The target is a pyridoxamine 5'-phosphate oxidase family protein from Nocardioides, possibly one domain of it. Its site combines an acidic helix with neighboring strands and loops.

Target sequence: MDPEQDVDTHPDRSPRRLTDLAPDDCWALLEGAVVGRVAWCGPDGPHVVPVNLAVSQRQVWFRTAAYSPLLGHCRAGAPVAIEADHLDVAHRSGWSVVVTGTAEAVDGAEVPEAARLLDTWAPGSRSGHVRVLAHLVTGRRLTQPTPRLPTTEENP

The starting design is a 70-residue minibinder: SDYEKILKLVRELIKEVRKLLKEYEKTKDKEIAKEAIEKTIYAISLPFDDDELFKKLRKFYRKLSKIDNQ

The predicted pose of the binder on its target:
């Protein structure tokens, strides 16, 4: 806790720098993410649900219940989007990544170790494995502007 | 400043990842490579926007991802 920040009740409202992420940055951030969202279009319109994610070989994997409507959609090989983010409200900073692609259900031995070991937080069996074959990966980062470089100082 | 502390941490993580990569080349111990990729991902996730540091981290990530897939 910084005592100087304790006396200032208003966060820094200076404009943030918005930067597009390179594809490798997006994949690194996705690989480090634990939770994301999968979005798809159903007959009633758009749907979105949270999922635990794993990344293997530039594919996004998640698990879902065997008889869920989401798994049925994925067995049809339909378009989906995956979103993951980390946002720091106090510093008005963070990042987001979106993958658009085609989902497919995968059974048995074709499931990579990272997806097999994926820890799902929700209770109940999550025996359905889905991989998302990415068509497009995009992402953005919000940061404070880079301050001036520190003064040159000798190593101790 | 908090931003300068973040940049210092990123530079330290880069040094640590380089050291781990050298050790991996000697030992071929995949646990060392796993530690290196985790530190690389953590550094990429920090709130900074320095192009030269991101270039170094991307290089590390590409190399380490190939090792992890073996």
């Amino acid at each position: 806790m910084d005592p100087e920040q304790d006396v200032d009740t208003h966060p820094d409202r200076s404009p943030r720098r918005l930067t597009d992420l390179a594809p490798d940055d997006c994949w690194a951030l996705l690989e480090g993410a634990v939770v994301g969202r999968v979005a798809w279009c159903g007959p009633d319109g758009p749907h979105v649900v949270p999922v635990n994610l794993a990344v293997s070989q530039r594919q996004v994997w998640f698990r879902t219940a065997a008889y869920s409507p989401l798994l049925g959609h994925c067995r049809a090989g339909a378009p989906v989007a995956i979103e993951a983010d980390h946002l720091d409200v106090a510093h008005r900073s963070g990042w987001s990544v979106v993958v658009t692609g085609t989902a497919e259900a995968v059974d048995g031995a074709e499931v990579p170790e990272a997806a097999r070991l994926l820890d799902t937080w929700a209770p109940g069996s999550r025996s359905g494995h889905v991989r998302v074959l990415a068509h497009l990966v995009t992402g953005r980062r919000l940061t404070q502007p880079t301050p001036r470089l520190p003064t040159t100082e000798e190593n101790p | 400043s908090d931003y300068e502390k973040i940049l210092k941490l990123v530079r330290e993580l880069i040094k640590e990842v380089r050291k781990l990569l050298k050790e991996y080349e000697k030992t071929k111990d995949k646990e060392i490579a796993k530690e290196a990729i985790e530190k690389t991902i953590y550094a990429i996730s920090l709130p900074f926007d320095d192009d030269e540091l991101f270039k170094k981290l991307r290089k590390f990530y590409r190399k380490l991802s190939k090792i992890d897939n073996q």

All structures here are models, and every outcome is a prediction drawn from them, not a measurement. Each trial replaces a binder residue in the current lead, the best design so far.

We begin with P47K, at a loop proline that grazes the target's Ser93 and Thr143. With this replacement, the binder is predicted to bind far more loosely. No reliable pose emerges; perhaps the loop depends on proline's rigidity.

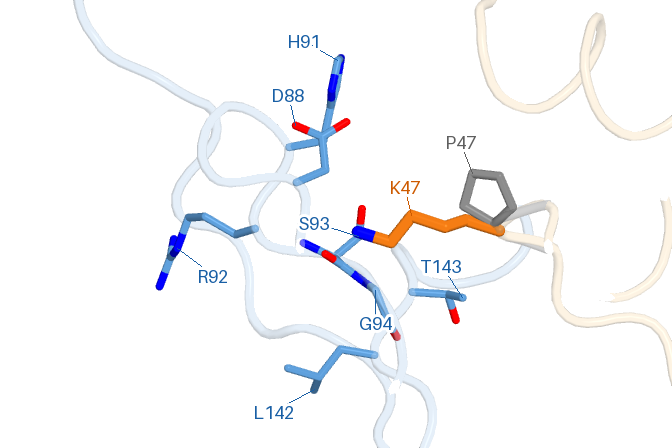
P47K laid onto the earlier pose near the target's Ser93 and Thr143, with the old side chain gray, the new one orange and target residues blue. Each close-up shows one of several predicted models, with close polar atoms joined by dashes; the discussion ignores those that don't recur across predictions.

E4R reverses a charge in the first helix, where Glu4 has no steady target contact. Predicted association is on par with the current lead, which stays. Arginine finds no steady partner either, although the binder's Asp49 now packs against the target's Thr143.

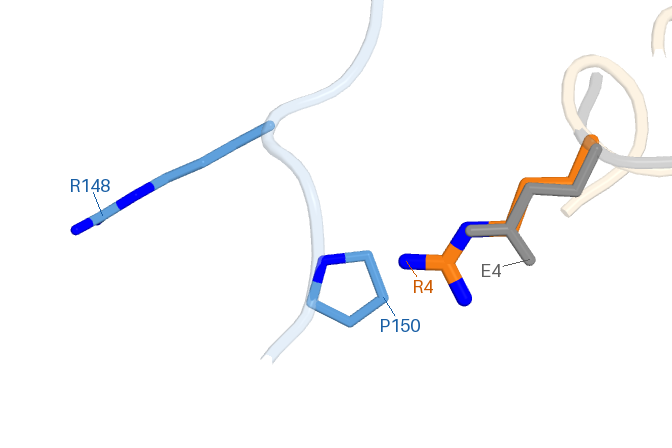
E4R with the target's Arg148 and Pro150.

Y3L replaces a first-helix tyrosine resting on the target's Thr146 and Pro147. The modeled effect on binding is essentially nil, so tyrosine stays. Leucine keeps that packing and reaches the target's Gln144, suggesting that a ring is optional here.

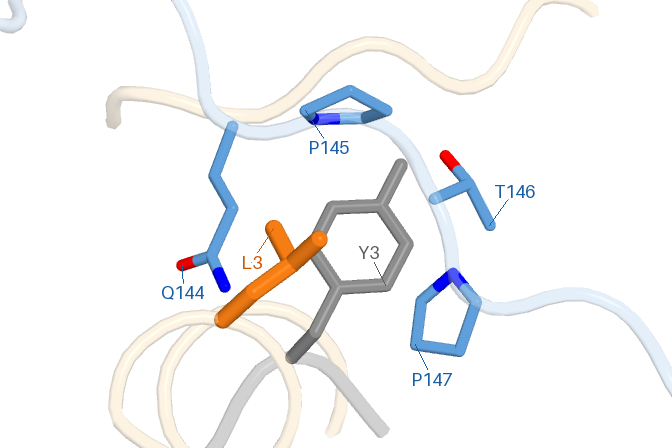
Y3L beside the target's Gln144 through Pro147.

L46D alters a loop leucine whose backbone hydrogen-bonds to the target's Arg141. The variant is expected to bind much worse and is dropped. It has no dependable pose. Aspartate offers the same backbone groups, so the likelier problem is a charge where the loop needs a nonpolar side chain.

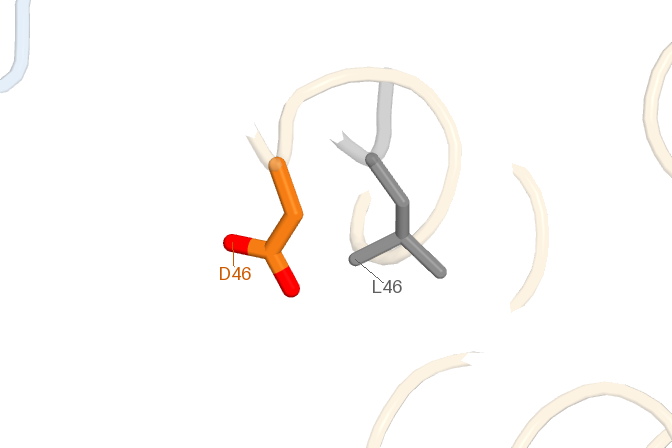
L46D, with no target residue close enough to draw.

F48Y adds a hydroxyl to a loop phenylalanine that lightly touches the target's Arg141 and Thr143. The binder is now predicted to bind far more tightly, and becomes the current lead. Tyrosine touches the same residues just as lightly, while the binder loses the Leu46 backbone hydrogen bond and Ile44's packing on the target's Ala28. These contacts do not explain the gain.

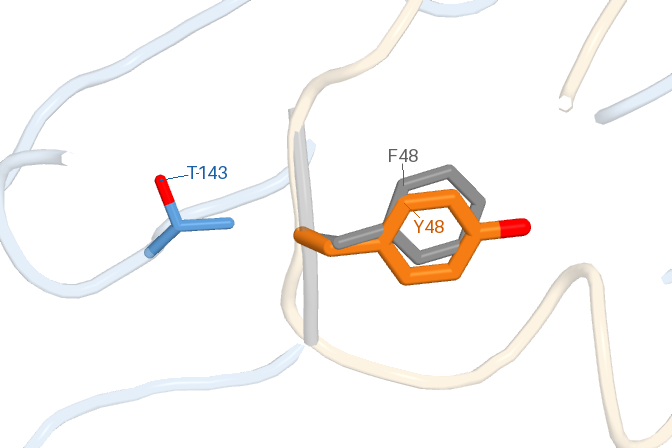
F48Y near the target's Thr143.

I44K changes a second-helix isoleucine that packs on the target's Asp25 and Leu29 and hydrogen-bonds through its backbone to Arg141. Modeled association is strongly disfavored, so isoleucine stays. Lysine forms a salt bridge with the target's Asp25 and packs on Ala28, but gives up Leu29 and the backbone bond. The binder's Arg58 and Tyr61 lose contacts too. New interactions apparently cannot repay the loss of a close nonpolar fit.

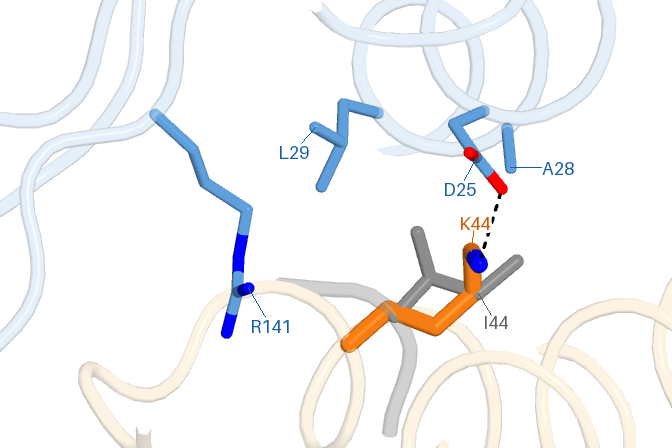
I44K among the target's Asp25, Ala28, Leu29 and Arg141.

L7N makes a first-helix leucine polar; it has no steady contact with the target. The predicted effect is a large reduction in binding, and the current lead stands. Asparagine hydrogen-bonds to the target's Gln144, but the pose shifts and the binder's Ile41 leaves the target's Ala28 and Glu31. Leucine may support the binder's own helical packing.

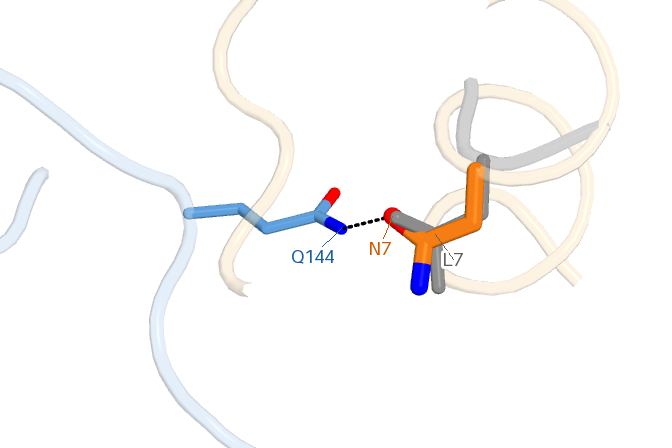
L7N near the target's Gln144, with the old binder laid onto the new pose.

Y48A removes the loop ring that brushes the target's Arg141 and Thr143. This variant is expected to bind worse, and tyrosine is retained. Alanine only skims Thr143. The missing bulk may matter to the loop's shape, though such faint contacts cannot settle the question.

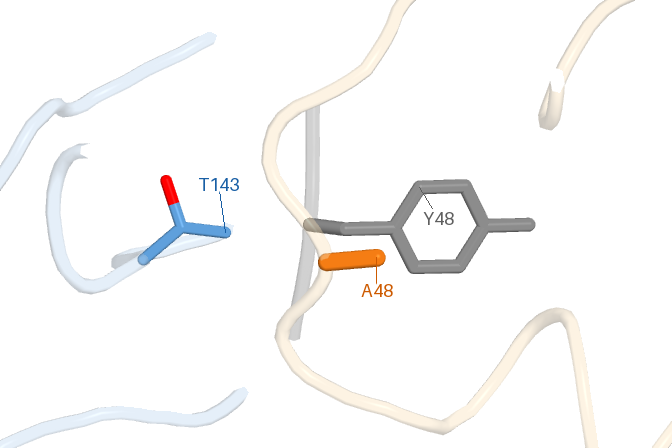
Y48A near the target's Thr143.

F54R replaces a third-helix phenylalanine packed against the target's Arg141. With arginine there, the binder is predicted to bind more tightly and becomes the current lead. The new side chain still packs on Arg141, despite their like charges, and the binder's Ile44 regains the target's Ala28. Perhaps a nonaromatic side chain fits this space more easily.

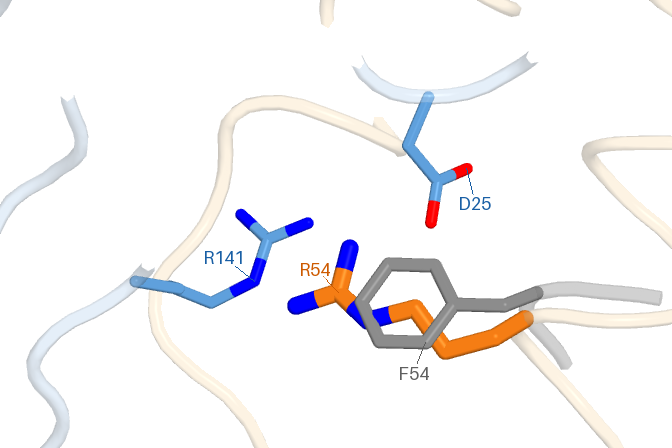
F54R with the target's Asp25 and Arg141.

N69D puts a negative charge near the end of the third helix, where Asn69 has no regular partner on the target. Computed association matches the current lead, which is kept. Aspartate packs against the target's Gln57, apparently too peripheral a contact to matter.

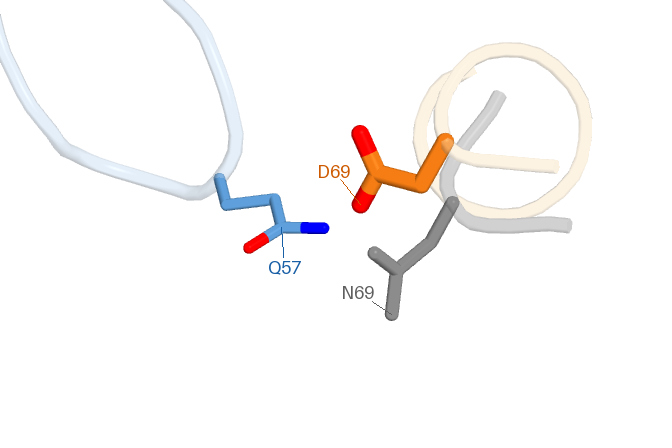
N69D beside the target's Gln57.

I41T shrinks a second-helix isoleucine lying across the target's Ala28, Glu31 and Gly32. Predicted binding falls sharply, so isoleucine remains. Threonine keeps only Ala28, although the binder's Ile37 now packs on the target's Glu31. Small alanine and glycine residues leave a shallow helical surface that a larger, nonpolar side chain probably covers better.

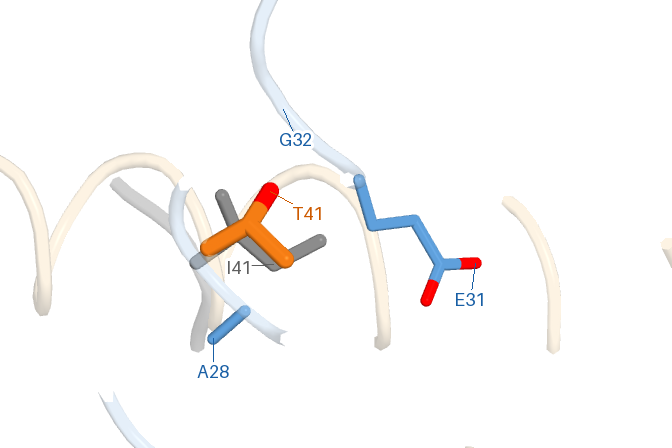
I41T facing the target's Ala28, Glu31 and Gly32.

D2E lengthens an acidic residue at the start of the first helix that just reaches the target's His91. The variant is expected to bind about the same and is not kept. Glutamate brushes both His91 and the target's Gln144, contacts presumably too glancing to help.

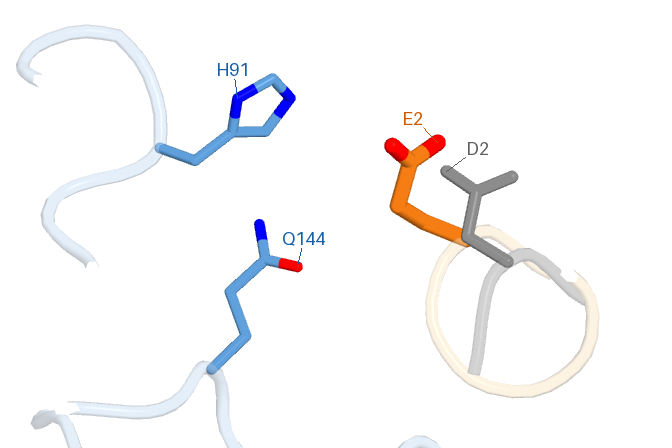
D2E near the target's His91 and Gln144.

N69Q returns to the third-helix asparagine that lacks a steady target contact. With glutamine, the binder is predicted to bind as before, so asparagine stays. Like aspartate, glutamine packs on the target's Gln57, suggesting that this edge accepts either charged or neutral polar groups.

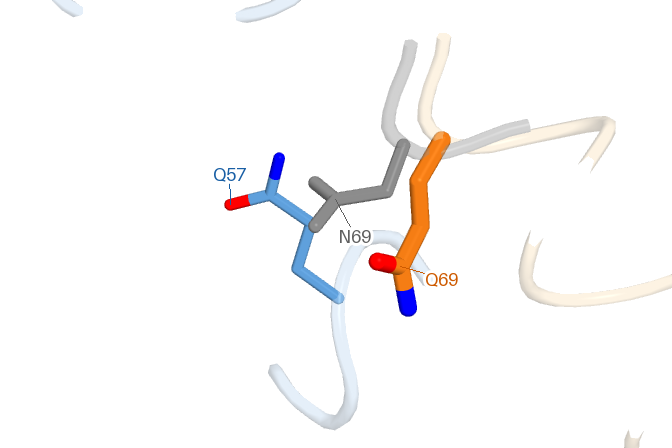
N69Q beside the target's Gln57.

R54L removes the third-helix arginine that packs against the target's like-charged Arg141. Modeled association is level with the current lead, and arginine stays. Leucine only grazes the target's Asp25 and Arg141, and the binder's Ile44 loses the target's Ala28. The earlier gain therefore seems to require neither positive charge nor that Ala28 contact; removing the phenyl ring may be what counts.

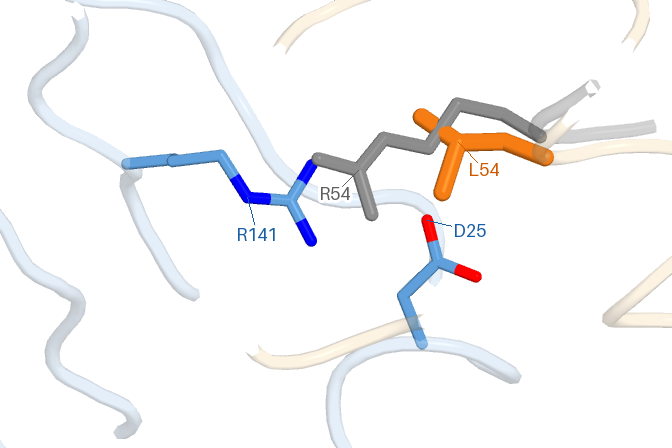
R54L with the target's Asp25 and Arg141.

Y48H puts a smaller, more polar ring in place of the loop tyrosine skimming the target's Arg141 and Thr143. The predicted result is a large loss of binding, and the replacement is discarded. No trustworthy pose is found, so contacts offer no explanation, but aromatic character alone seems insufficient.

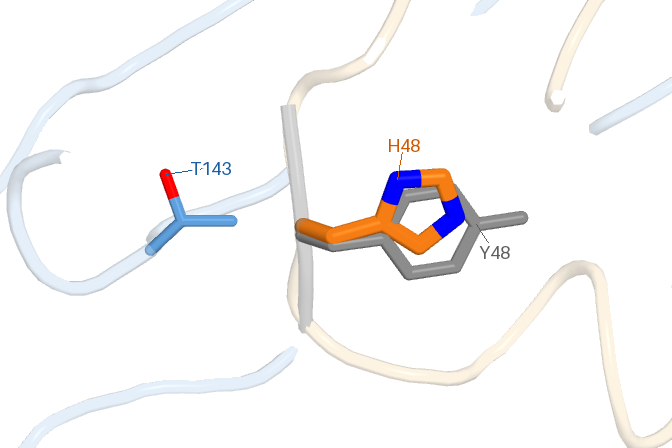
Y48H laid onto the earlier pose near the target's Thr143.

I37K places a positive charge in the second helix, where Ile37 only brushes the target's Glu31. This variant is expected to bind better and becomes the current lead. Lysine forms a salt bridge with Glu31. The likely reason for the gain is that it adds a charge pair while giving up almost no packing, unlike I44K.

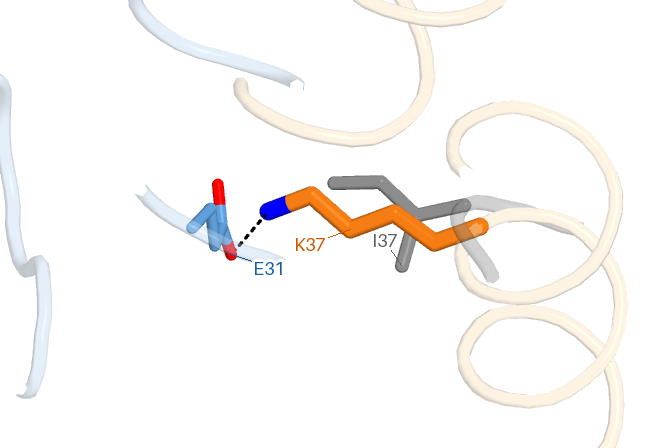
I37K facing the target's Glu31.

Y48R gives the loop a long, charged side chain where tyrosine lightly meets the target's Arg141 and Thr143. The binder is predicted to bind more loosely, so tyrosine stays. Arginine touches the same residues, but the binder's Pro47 leaves the target's Ser93, and the binder's Asp49 loses its hydrogen bond to Thr143. Position 48 may act partly by positioning its neighbors.

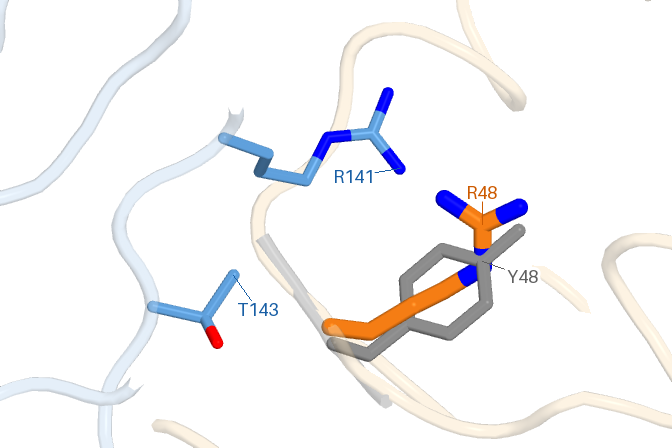
Y48R near the target's Arg141 and Thr143.

Y3M replaces the first-helix tyrosine, which now hydrogen-bonds to the target's Thr146 as well as packing on it and Pro147. Predicted association is comparable to the current lead, which stands. Methionine packs on the target's Gln144 and Pro147. As with leucine, general nonpolar coverage seems sufficient.

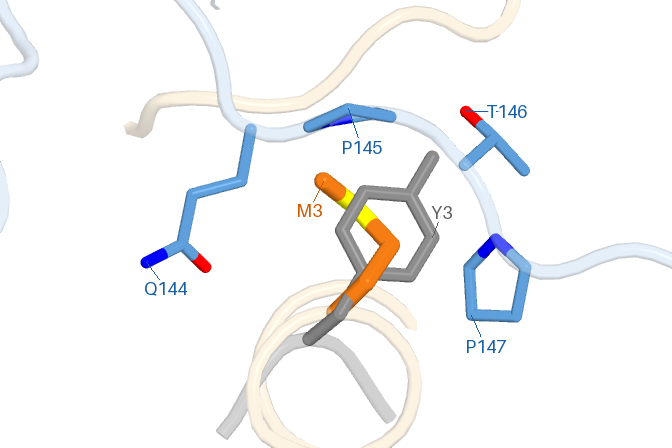
Y3M beside the target's Gln144 through Pro147.

S65R extends a third-helix serine that makes no lasting contact with the target. Computed binding hardly changes, and serine is retained. Arginine forms a salt bridge with the target's Asp24 but also approaches the target's Arg58, so attraction and repulsion may cancel.

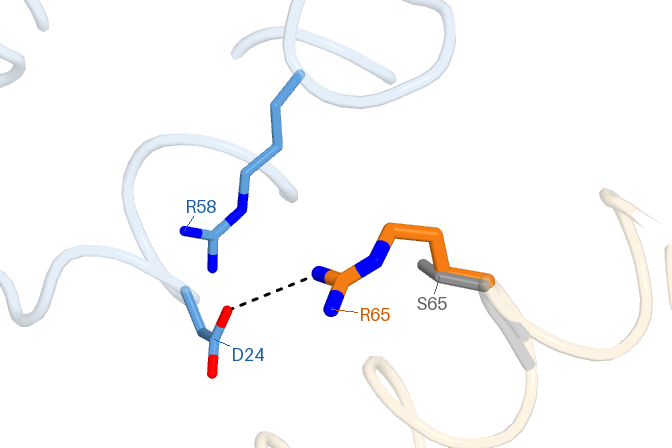
S65R with the target's Asp24 and Arg58.

The best design overall carries I37K/F48Y/F54R. It is predicted to bind far better than the starting design, with a confidently modeled interface.

Final sequence: SDYEKILKLVRELIKEVRKLLKEYEKTKDKEIAKEAKEKTIYAISLPYDDDELRKKLRKFYRKLSKIDNQ

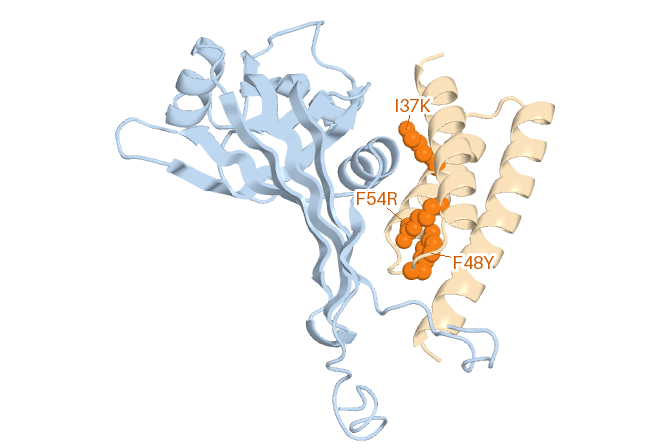
The final complex, with the target pale blue, the binder pale orange and the side chains that differ from the start as orange spheres.

What does this target want? The predictions favor nonpolar coverage of its helix around Ala28 and Leu29, supplied by the binder's Ile41 and Ile44, with positive charges alongside. The binder's Lys37, Arg58 and Arg62 pair with the target's Glu31, Asp25 and Asp24, respectively, while the binder's Tyr61 packs on the target's Trp27 and Ala28 and hydrogen-bonds to Glu31. Of these charged and aromatic positions, only 37 is tested by replacement.

In the binder's loop, the predictions favor Leu46, Pro47 and especially Tyr48, which outperforms phenylalanine, alanine, histidine and arginine despite its light contact. The neighboring Asp49, also untested, engages the target's Arg17 and Thr143. Binder position 54 does better with arginine or leucine than with phenylalanine, and position 3 accepts tyrosine, leucine or methionine. The replacements tried at 2, 4, 65 and 69 make little difference.

The predictions argue against charging binder positions 44, 46 or 47, and against making 7 or 41 polar. A new hydrogen bond or salt bridge appears worthwhile only when it preserves existing packing and brings no offsetting repulsion.